Q: What surface does the binder cover, and what are the sequences?

A: It covers a lysine-bearing helix, an adjoining glycine-rich loop, and neighbouring loops and helix with exposed hydrophobic residues, on an acetyltransferase from Liquorilactobacillus satsumensis. Every structure and outcome here comes from computation, with nothing measured in an assay.

Q: The target is: MTTQDYQQAYALWESVPGMHLSSLDNSFAGIARVIAANPTLCLVAVAQGEVVATALGATDGRKGYLYHVAVAKKQRGQGLAKTLVHTITARLKHRKINKLGLFVVADNQAGQEFWVHQGFKERADIKYLDLDL

The starting 75-residue minibinder is: SPLEFIKGLPKPSEENIEKFLDYIKKQFDYDDEEMEQIKKNFKKRLEDWKKSDDFDESNFSEFLKEFLLDLIPIQ

Folding the sequences together gives this model.
């Protein structure tokens, strides 16, 4: 993924129910920083010149993270999300990152089932806390 | 439930494929144009599965489950 993909990627993210896009993290500048900090980990799939899937991989050198895994409605059923995530997983393993985490919105039961099927485990022993800076 | 529905479809017959495709059209709220593309995607994946080295008709419900999971909106 490059910053040239931003407009199409953002349109795709808006099309996915429950994608929270109101923060500065999802601005052009925010996404450009994520891409620049995570070379080879931010991926798109393109069909007929259109961005039809995304997966944003990231690492702080300790763990890996996934953000904005999305597939266009008409392009589902082809394993695109699985393919992008497997590519990110392989690249993180090559960098000696041994754990990959993500967040799923609590009321997205179907998304939780997808990730469990991919081998992710729910962590009931951790609370997430954040602070606005 | 989607998992209970696919239990009633034990083999890849034309009838069972039609039942499954009708089910997912309603479950995921596809219009006719969208559904034509989803049918193409399903057909290709079904043919690839039938040609795989580990093909076994008794695994049809697992094949359907994997296809269902790929239809889920991700975030």
């Amino acid at each position: 993924m490059t910053t040239q993909d931003y407009q199409q990627a953002y349109a795709l993210w808006e099309s996915v129910p429950g994608m929270h896009l109101s923060s500065l993290d999802n601005s052009f500048a925010g996404i450009a920083r994520v891409i620049a900090a995570n070379p080879t980990l931010c991926l798109v799939a393109v069909a007929q010149g259109e961005v039809v899937a995304t997966a944003l991989g990231a690492t702080d050198g300790r763990k890996g993270y996934l953000y904005h895994v999305a597939v266009a409605k008409k392009q589902r059923g082809q394993g695109l999300a699985k393919t992008l995530v497997h590519t990110i997983t392989a690249r993180l393993k090559h960098r000696k990152i041994n754990k990959l985490g993500l967040f799923v919105v609590a009321d997205n039961q179907a998304g939780q089932e997808f990730w469990v099927h991919q081998g992710f485990k729910e962590r009931a022993d951790i609370k997430y806390l954040d602070l606005d800076l | 439930s989607p998992l209970e529905f696919i239990k009633g479809l034990p083999k890849p017959s034309e009838e069972n494929i039609e039942k499954f495709l009708d089910y997912i059209k309603k479950q995921f709220d596809y219009d006719d144009e969208e559904m034509e593309q989803i049918k193409k995607n399903f057909k290709k994946r079904l043919e690839d599965w039938k040609k795989s080295d580990d093909f076994d008709e008794s695994n049809f419900s697992e094949f359907l489950k994997e296809f269902l999971l790929d239809l889920i909106p991700i975030q």

Each round modifies the parent, the best design so far. Replaced residues are the binder's, and the residues they touch are the target's. Glu34, in the third helix, touches the target's Lys73 and Lys74, forming a salt bridge with Lys73. What would you expect from lysine in place of Glu34?

A: Expect much weaker binding, with no reliable pose predicted. A positive charge facing these lysines probably turns attraction into repulsion.

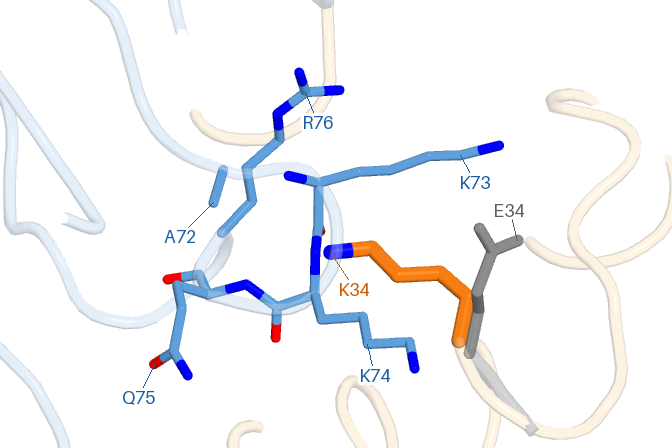
Lysine in place of Glu34, overlaid on the parent's pose near the target's Lys73 and Lys74, with the old side chain gray, the new orange and target residues blue. These views use one predicted model apiece and draw its polar contacts as dashes; a bond that most other predictions lack is treated as absent in the text.

Q: Ile38 grazes the target's lysines, and Pro73 rests on Pro17 and Arg76. Is complex formation favoured by glutamine in place of Ile38 with alanine in place of Pro73?

A: It is strongly disfavoured in the prediction. No dependable pose emerges to show which replacement is responsible.

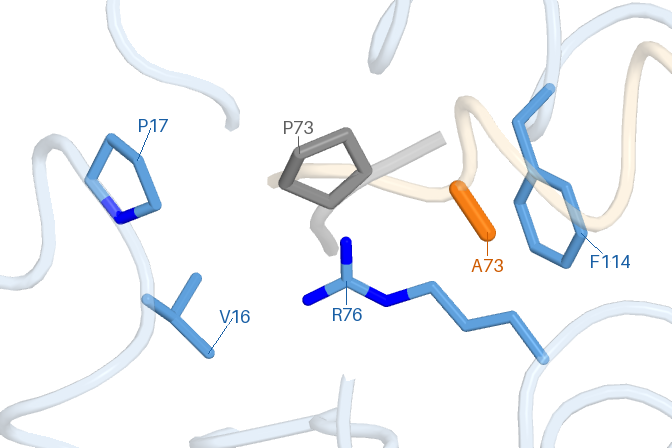
Alanine in place of Pro73, overlaid on the parent's pose near the target's Pro17 and Arg76.

Q: Glu62 skims the target's His117, while Ile74, in the tail, lies against Val69, Phe114 and Trp115. How would binding shift with leucine in place of Glu62 and glutamate in place of Ile74?

A: It is predicted to weaken. Leu62 finds no stable partner, and Glu74 moves to the target's Pro17, Gly18 and Asn108. The hydrophobic pocket probably suits a charge poorly.

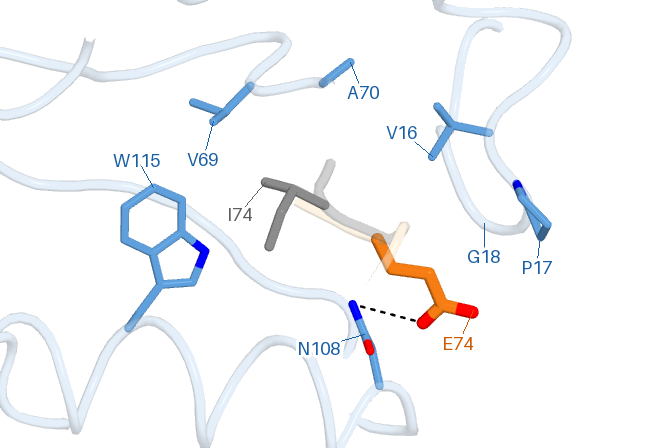
Glutamate in place of Ile74, with the target's Pro17, Gly18, Asn108 and Trp115.

Q: Glu33 and Glu34 pair with the target's lysines, and Leu69 touches Glu113, Phe114 and His117. Does binding improve with threonine in place of Glu33, arginine in place of Glu34 and valine in place of Leu69?

A: No, predicted binding is far worse, and the pose is uncertain. Charge reversal at 34 is again a suspect, though not isolated here.

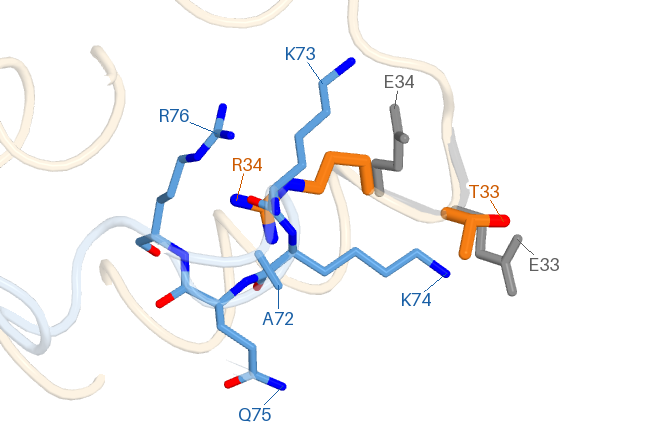
Arginine in place of Glu34 and threonine in place of Glu33, overlaid on the parent's pose near the target's Lys73 and Lys74.

Q: Asp70 hydrogen-bonds to the target's Gly77 and Gly79, Leu71 leans on Arg76, and Pro73 on Pro17 and Arg76. Should glutamate in place of Asp70, methionine in place of Leu71 and glycine in place of Pro73 be avoided?

A: No, together they boost predicted binding, making a new parent. Glu70 bonds to the backbone of the target's Gly77, Gln78 and Gly79, Met71's backbone to Arg76, and Gly73's to Val71. A longer acid and a more flexible tail may fit better, but the credit cannot be divided.

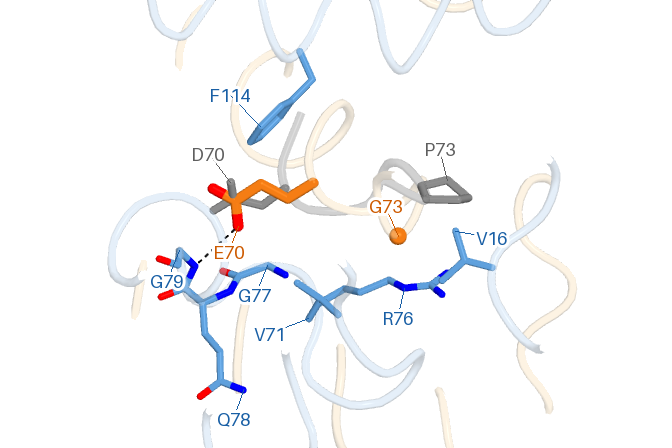
Glutamate in place of Asp70 and glycine in place of Pro73, with the target's Val71 and Arg76 through Gly79.

Q: Arg45, in the third helix, hydrogen-bonds to the target's Gly77 backbone. What would you expect from lysine in place of Arg45?

A: Expect weaker binding. Lysine rests on the target's Gln78 and loses that bond, so positive charge alone seems insufficient.

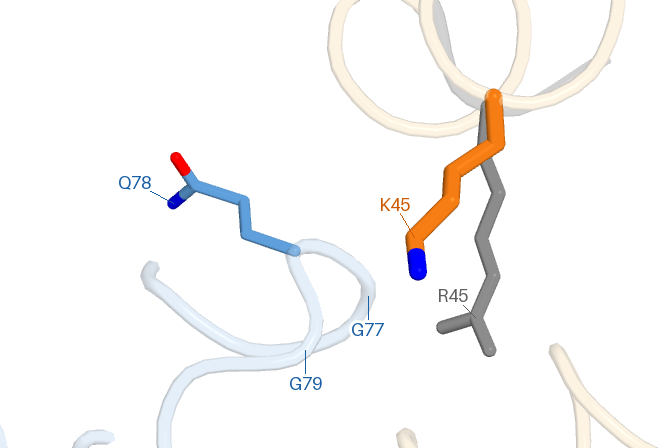
Lysine in place of Arg45, beside the target's Gly77 and Gln78.

Q: Phe67, in the fourth helix, covers the target's Gly77. Does methionine in place of Phe67 favour the complex?

A: The prediction disfavours it. Methionine still touches Gly77, so that contact offers little explanation; a rigid ring may support the interface better.

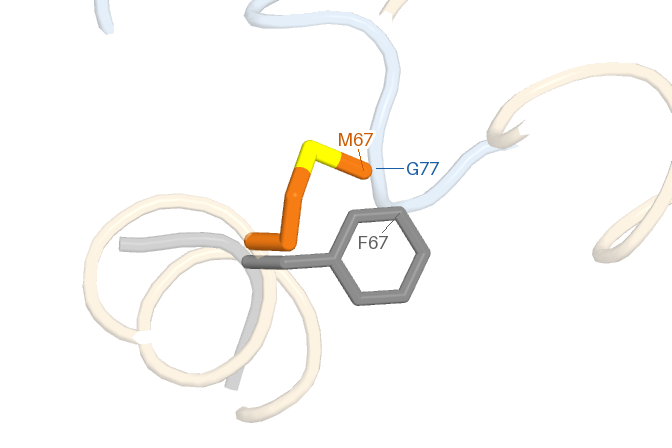
Methionine in place of Phe67, beside the target's Gly77.

Q: Ile38 now touches the target's Lys74, and Asn41 bonds to the backbone of Lys74 and Arg76. How would binding shift with leucine in place of Ile38 and tyrosine in place of Asn41?

A: It would likely weaken in the model. Leu38 only brushes the target's Arg76, and Tyr41 trades the backbone bonds for contacts with Gly77 and Gln78. A small amide may fit there better than a ring.

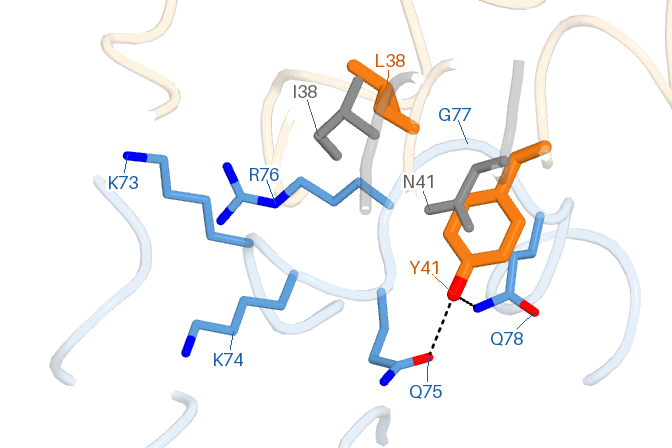
Tyrosine in place of Asn41 and leucine in place of Ile38, along the target's Lys73 through Gln78.

Q: Gln37 lies against the target's Lys74. Does tyrosine in place of Gln37 improve binding?

A: Yes, in the prediction, and this becomes the parent. The ring plausibly gives the lysine's long chain a broader surface. The binder's Glu33 also regains its salt bridge to Lys74, and Arg45 settles against Gly77.

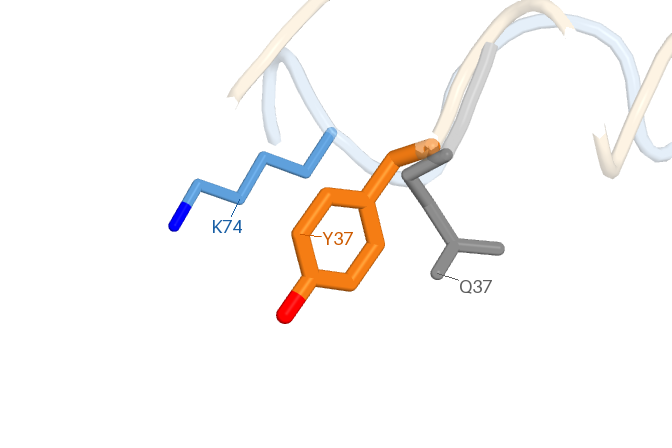
Tyrosine in place of Gln37, beside the target's Lys74.

Q: Arg45 now both bonds to and rests on the target's Gly77. Should glutamine in place of Arg45 be avoided?

A: Yes, predicted binding drops. Glutamine keeps the bond but loses the packing, suggesting that arginine's reach and flat end group both matter.

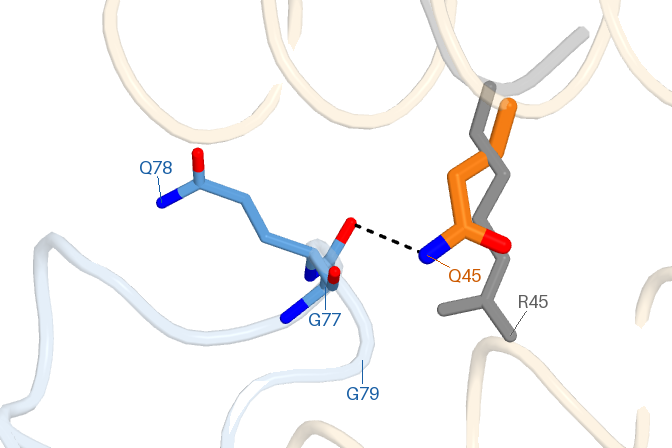
Glutamine in place of Arg45, beside the target's Gly77 and Gln78.

Q: Ile72 touches the target's Ala110. What would you expect from valine in place of Ile72?

A: Expect roughly unchanged binding, so the parent stays. Valine keeps the contact, and the extra carbon seems dispensable.

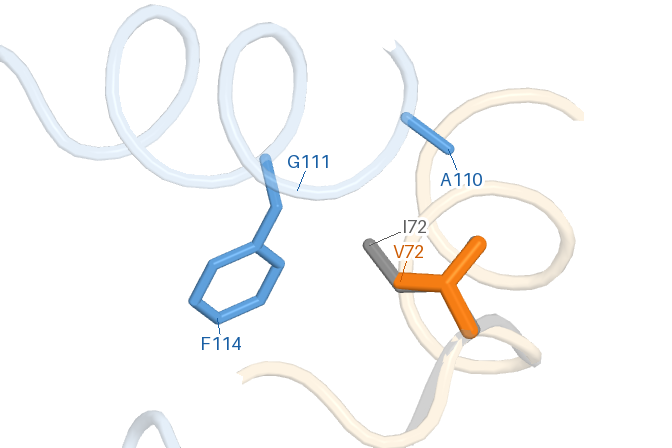
Valine in place of Ile72, near the target's Ala110 and Phe114.

Q: Asp29's backbone bonds to the target's Lys73, and Glu70 grips the glycine-rich loop. Is the complex favoured by glycine in place of Asp29 with alanine in place of Glu70?

A: It is disfavoured, as modelled. Gly29 keeps its bond, but Ala70 holds only the target's Gly77. Losing the carboxylate's bonds to the loop is the likelier cause.

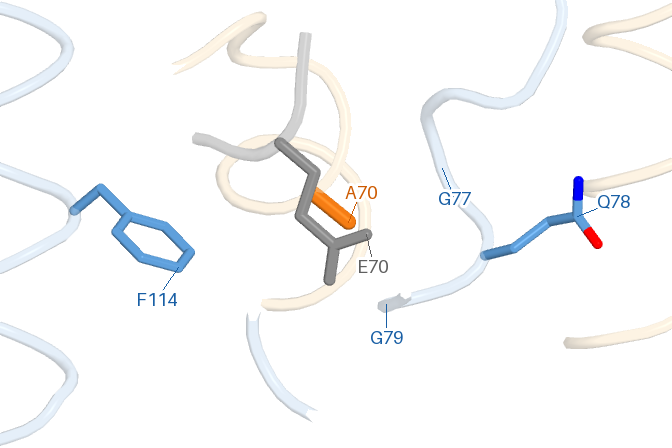
Alanine in place of Glu70, beside the target's Gly77, Gln78 and Gly79.

Q: Leu69 lies on the target's Glu113, Phe114 and His117, and Ile74 occupies the hydrophobic pocket. How would binding shift with isoleucine in place of Leu69 and alanine in place of Ile74?

A: Expect it to weaken. Ile69 loses the target's Glu113, and Ala74 hardly reaches the pocket walls, probably being too small. Either could contribute.

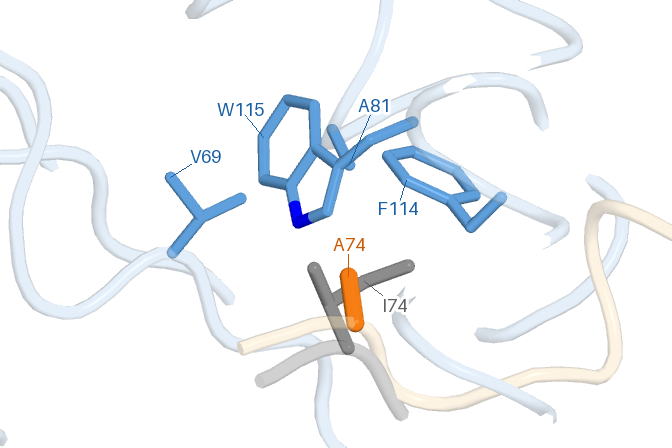
Alanine in place of Ile74, with the target's Val69, Phe114 and Trp115.

Q: Ile72 meets the target's Ala110, and Ile74 meets Val69, Phe114 and Trp115. Does binding improve with valine in place of Ile72 and valine in place of Ile74?

A: Yes, predicted binding improves, and both carry forward. Val72 keeps its contact, while Val74 touches the target's Val69, Ala70 and Phe114. Since Val72 alone is neutral, the gain probably involves Val74 fitting the pocket more comfortably.

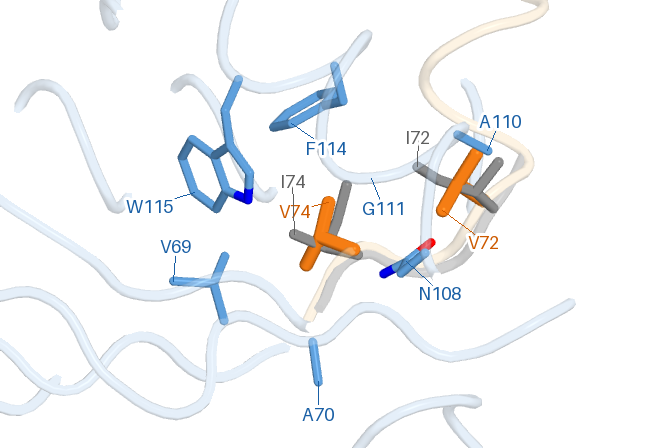
Valine in place of both Ile74 and Ile72, with the target's Val69, Ala70, Ala110 and Phe114.

Q: Arg45 still holds the target's Gly77. Should glutamate in place of Arg45 be avoided?

A: Yes, computed binding falls. Glutamate scarcely reaches the loop, probably because it is shorter and cannot donate a hydrogen bond to a backbone carbonyl.

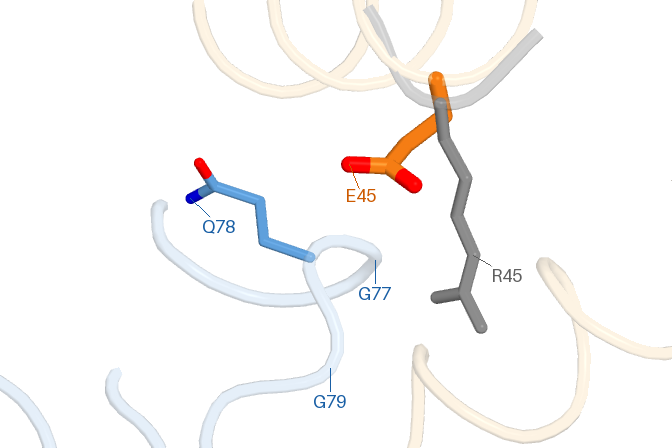
Glutamate in place of Arg45, near the target's Gly77 and Gln78.

Q: Tyr30 bonds to the target's Lys73 backbone, and the binder's terminal Gln75 bonds to Gly18, Val69, Val105 and Asn108. What would you expect from tryptophan in place of Tyr30 and asparagine in place of Gln75?

A: Expect weaker binding. Trp30 loses its bond, and Asn75 exchanges the target's Gly18 and Val105 for Met19 and His68. The missing hydroxyl or the shorter amide could be responsible.

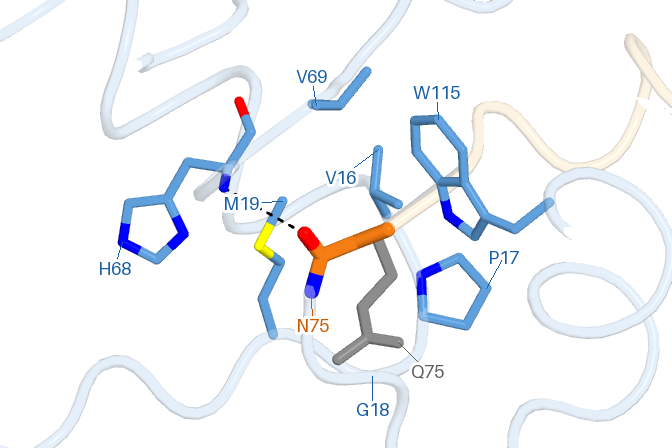
Asparagine in place of Gln75, with the target's Gly18, Met19, His68 and Val69.

Q: Tyr30 and Ile38 lean on the target's Lys73 and Lys74, respectively. Do leucine in place of Tyr30 and valine in place of Ile38 favour the complex?

A: The prediction disfavours the pair. Both merely graze the target's Lys73, and the binder's Glu34 loses its salt bridge. Smaller side chains probably hold the lysines less well.

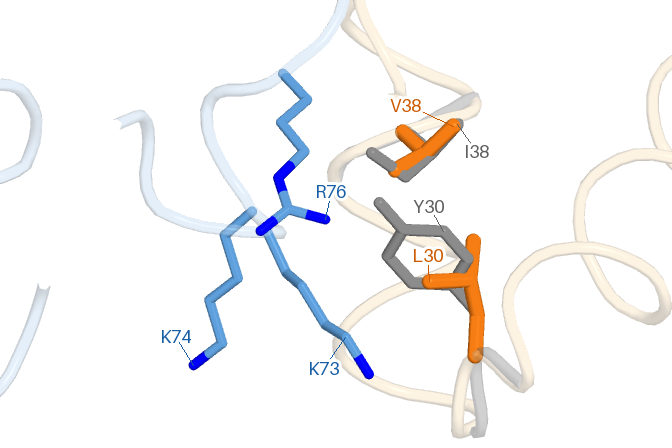
Leucine in place of Tyr30 and valine in place of Ile38, near the target's Lys73 and Lys74.

Q: Leu69 now rests on the target's Glu113 and His117. How would binding shift with glutamate in place of Leu69?

A: It is predicted to weaken. Glutamate gains a hydrogen bond to His117 but leaves Glu113, perhaps repelled by the like charge.

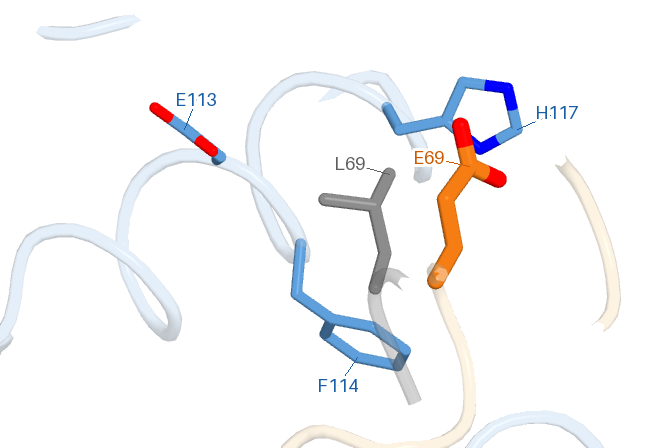
Glutamate in place of Leu69, with the target's Glu113, Phe114 and His117.

Q: Val72 touches the target's Ala110. Does lysine in place of Val72 improve binding?

A: No, it is predicted to be roughly neutral, and the parent stays. Lysine also touches Ala110, presumably keeping its charge in solvent.

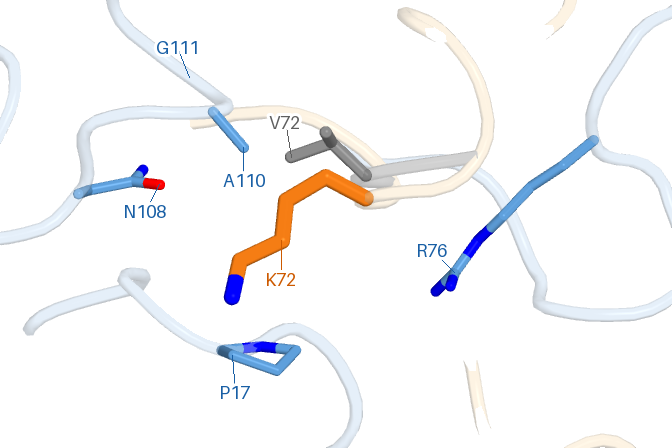
Lysine in place of Val72, near the target's Asn108 and Ala110.

Q: Which design is best overall?

A: The parent carrying Tyr37, Glu70, Met71, Val72, Gly73 and Val74. It has a confidently modelled interface and is predicted to bind far better than the start.

Its sequence is: SPLEFIKGLPKPSEENIEKFLDYIKKQFDYDDEEMEYIKKNFKKRLEDWKKSDDFDESNFSEFLKEFLLEMVGVQ

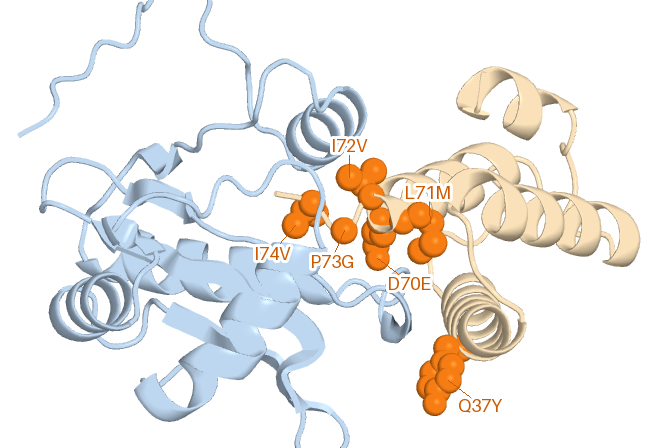
The final complex, with the target pale blue, the binder pale orange and side chains that differ from the start as orange spheres.

Q: What does this target want from a binder?

A: Around the target's Lys73 and Lys74, the predictions favour an acid at binder position 34 and tyrosine at 37, with Tyr30 and Ile38 retained. Along the glycine-rich loop, they favour side chains that hydrogen-bond to backbone, namely the binder's Asn41, Arg45 and Glu70, with Phe67's ring alongside. Binder Leu69 suits the target's Glu113 and His117. At the binder's end, they favour Met71 and Gly73, a compact hydrophobic residue at 74 and the long amide of Gln75, while position 72 tolerates variety.

They discourage positive charge at binder position 34, an acid at 69, and replacing Arg45 or Phe67. Charged or tiny residues at 74 also look unfavourable, though that evidence comes from combined replacements.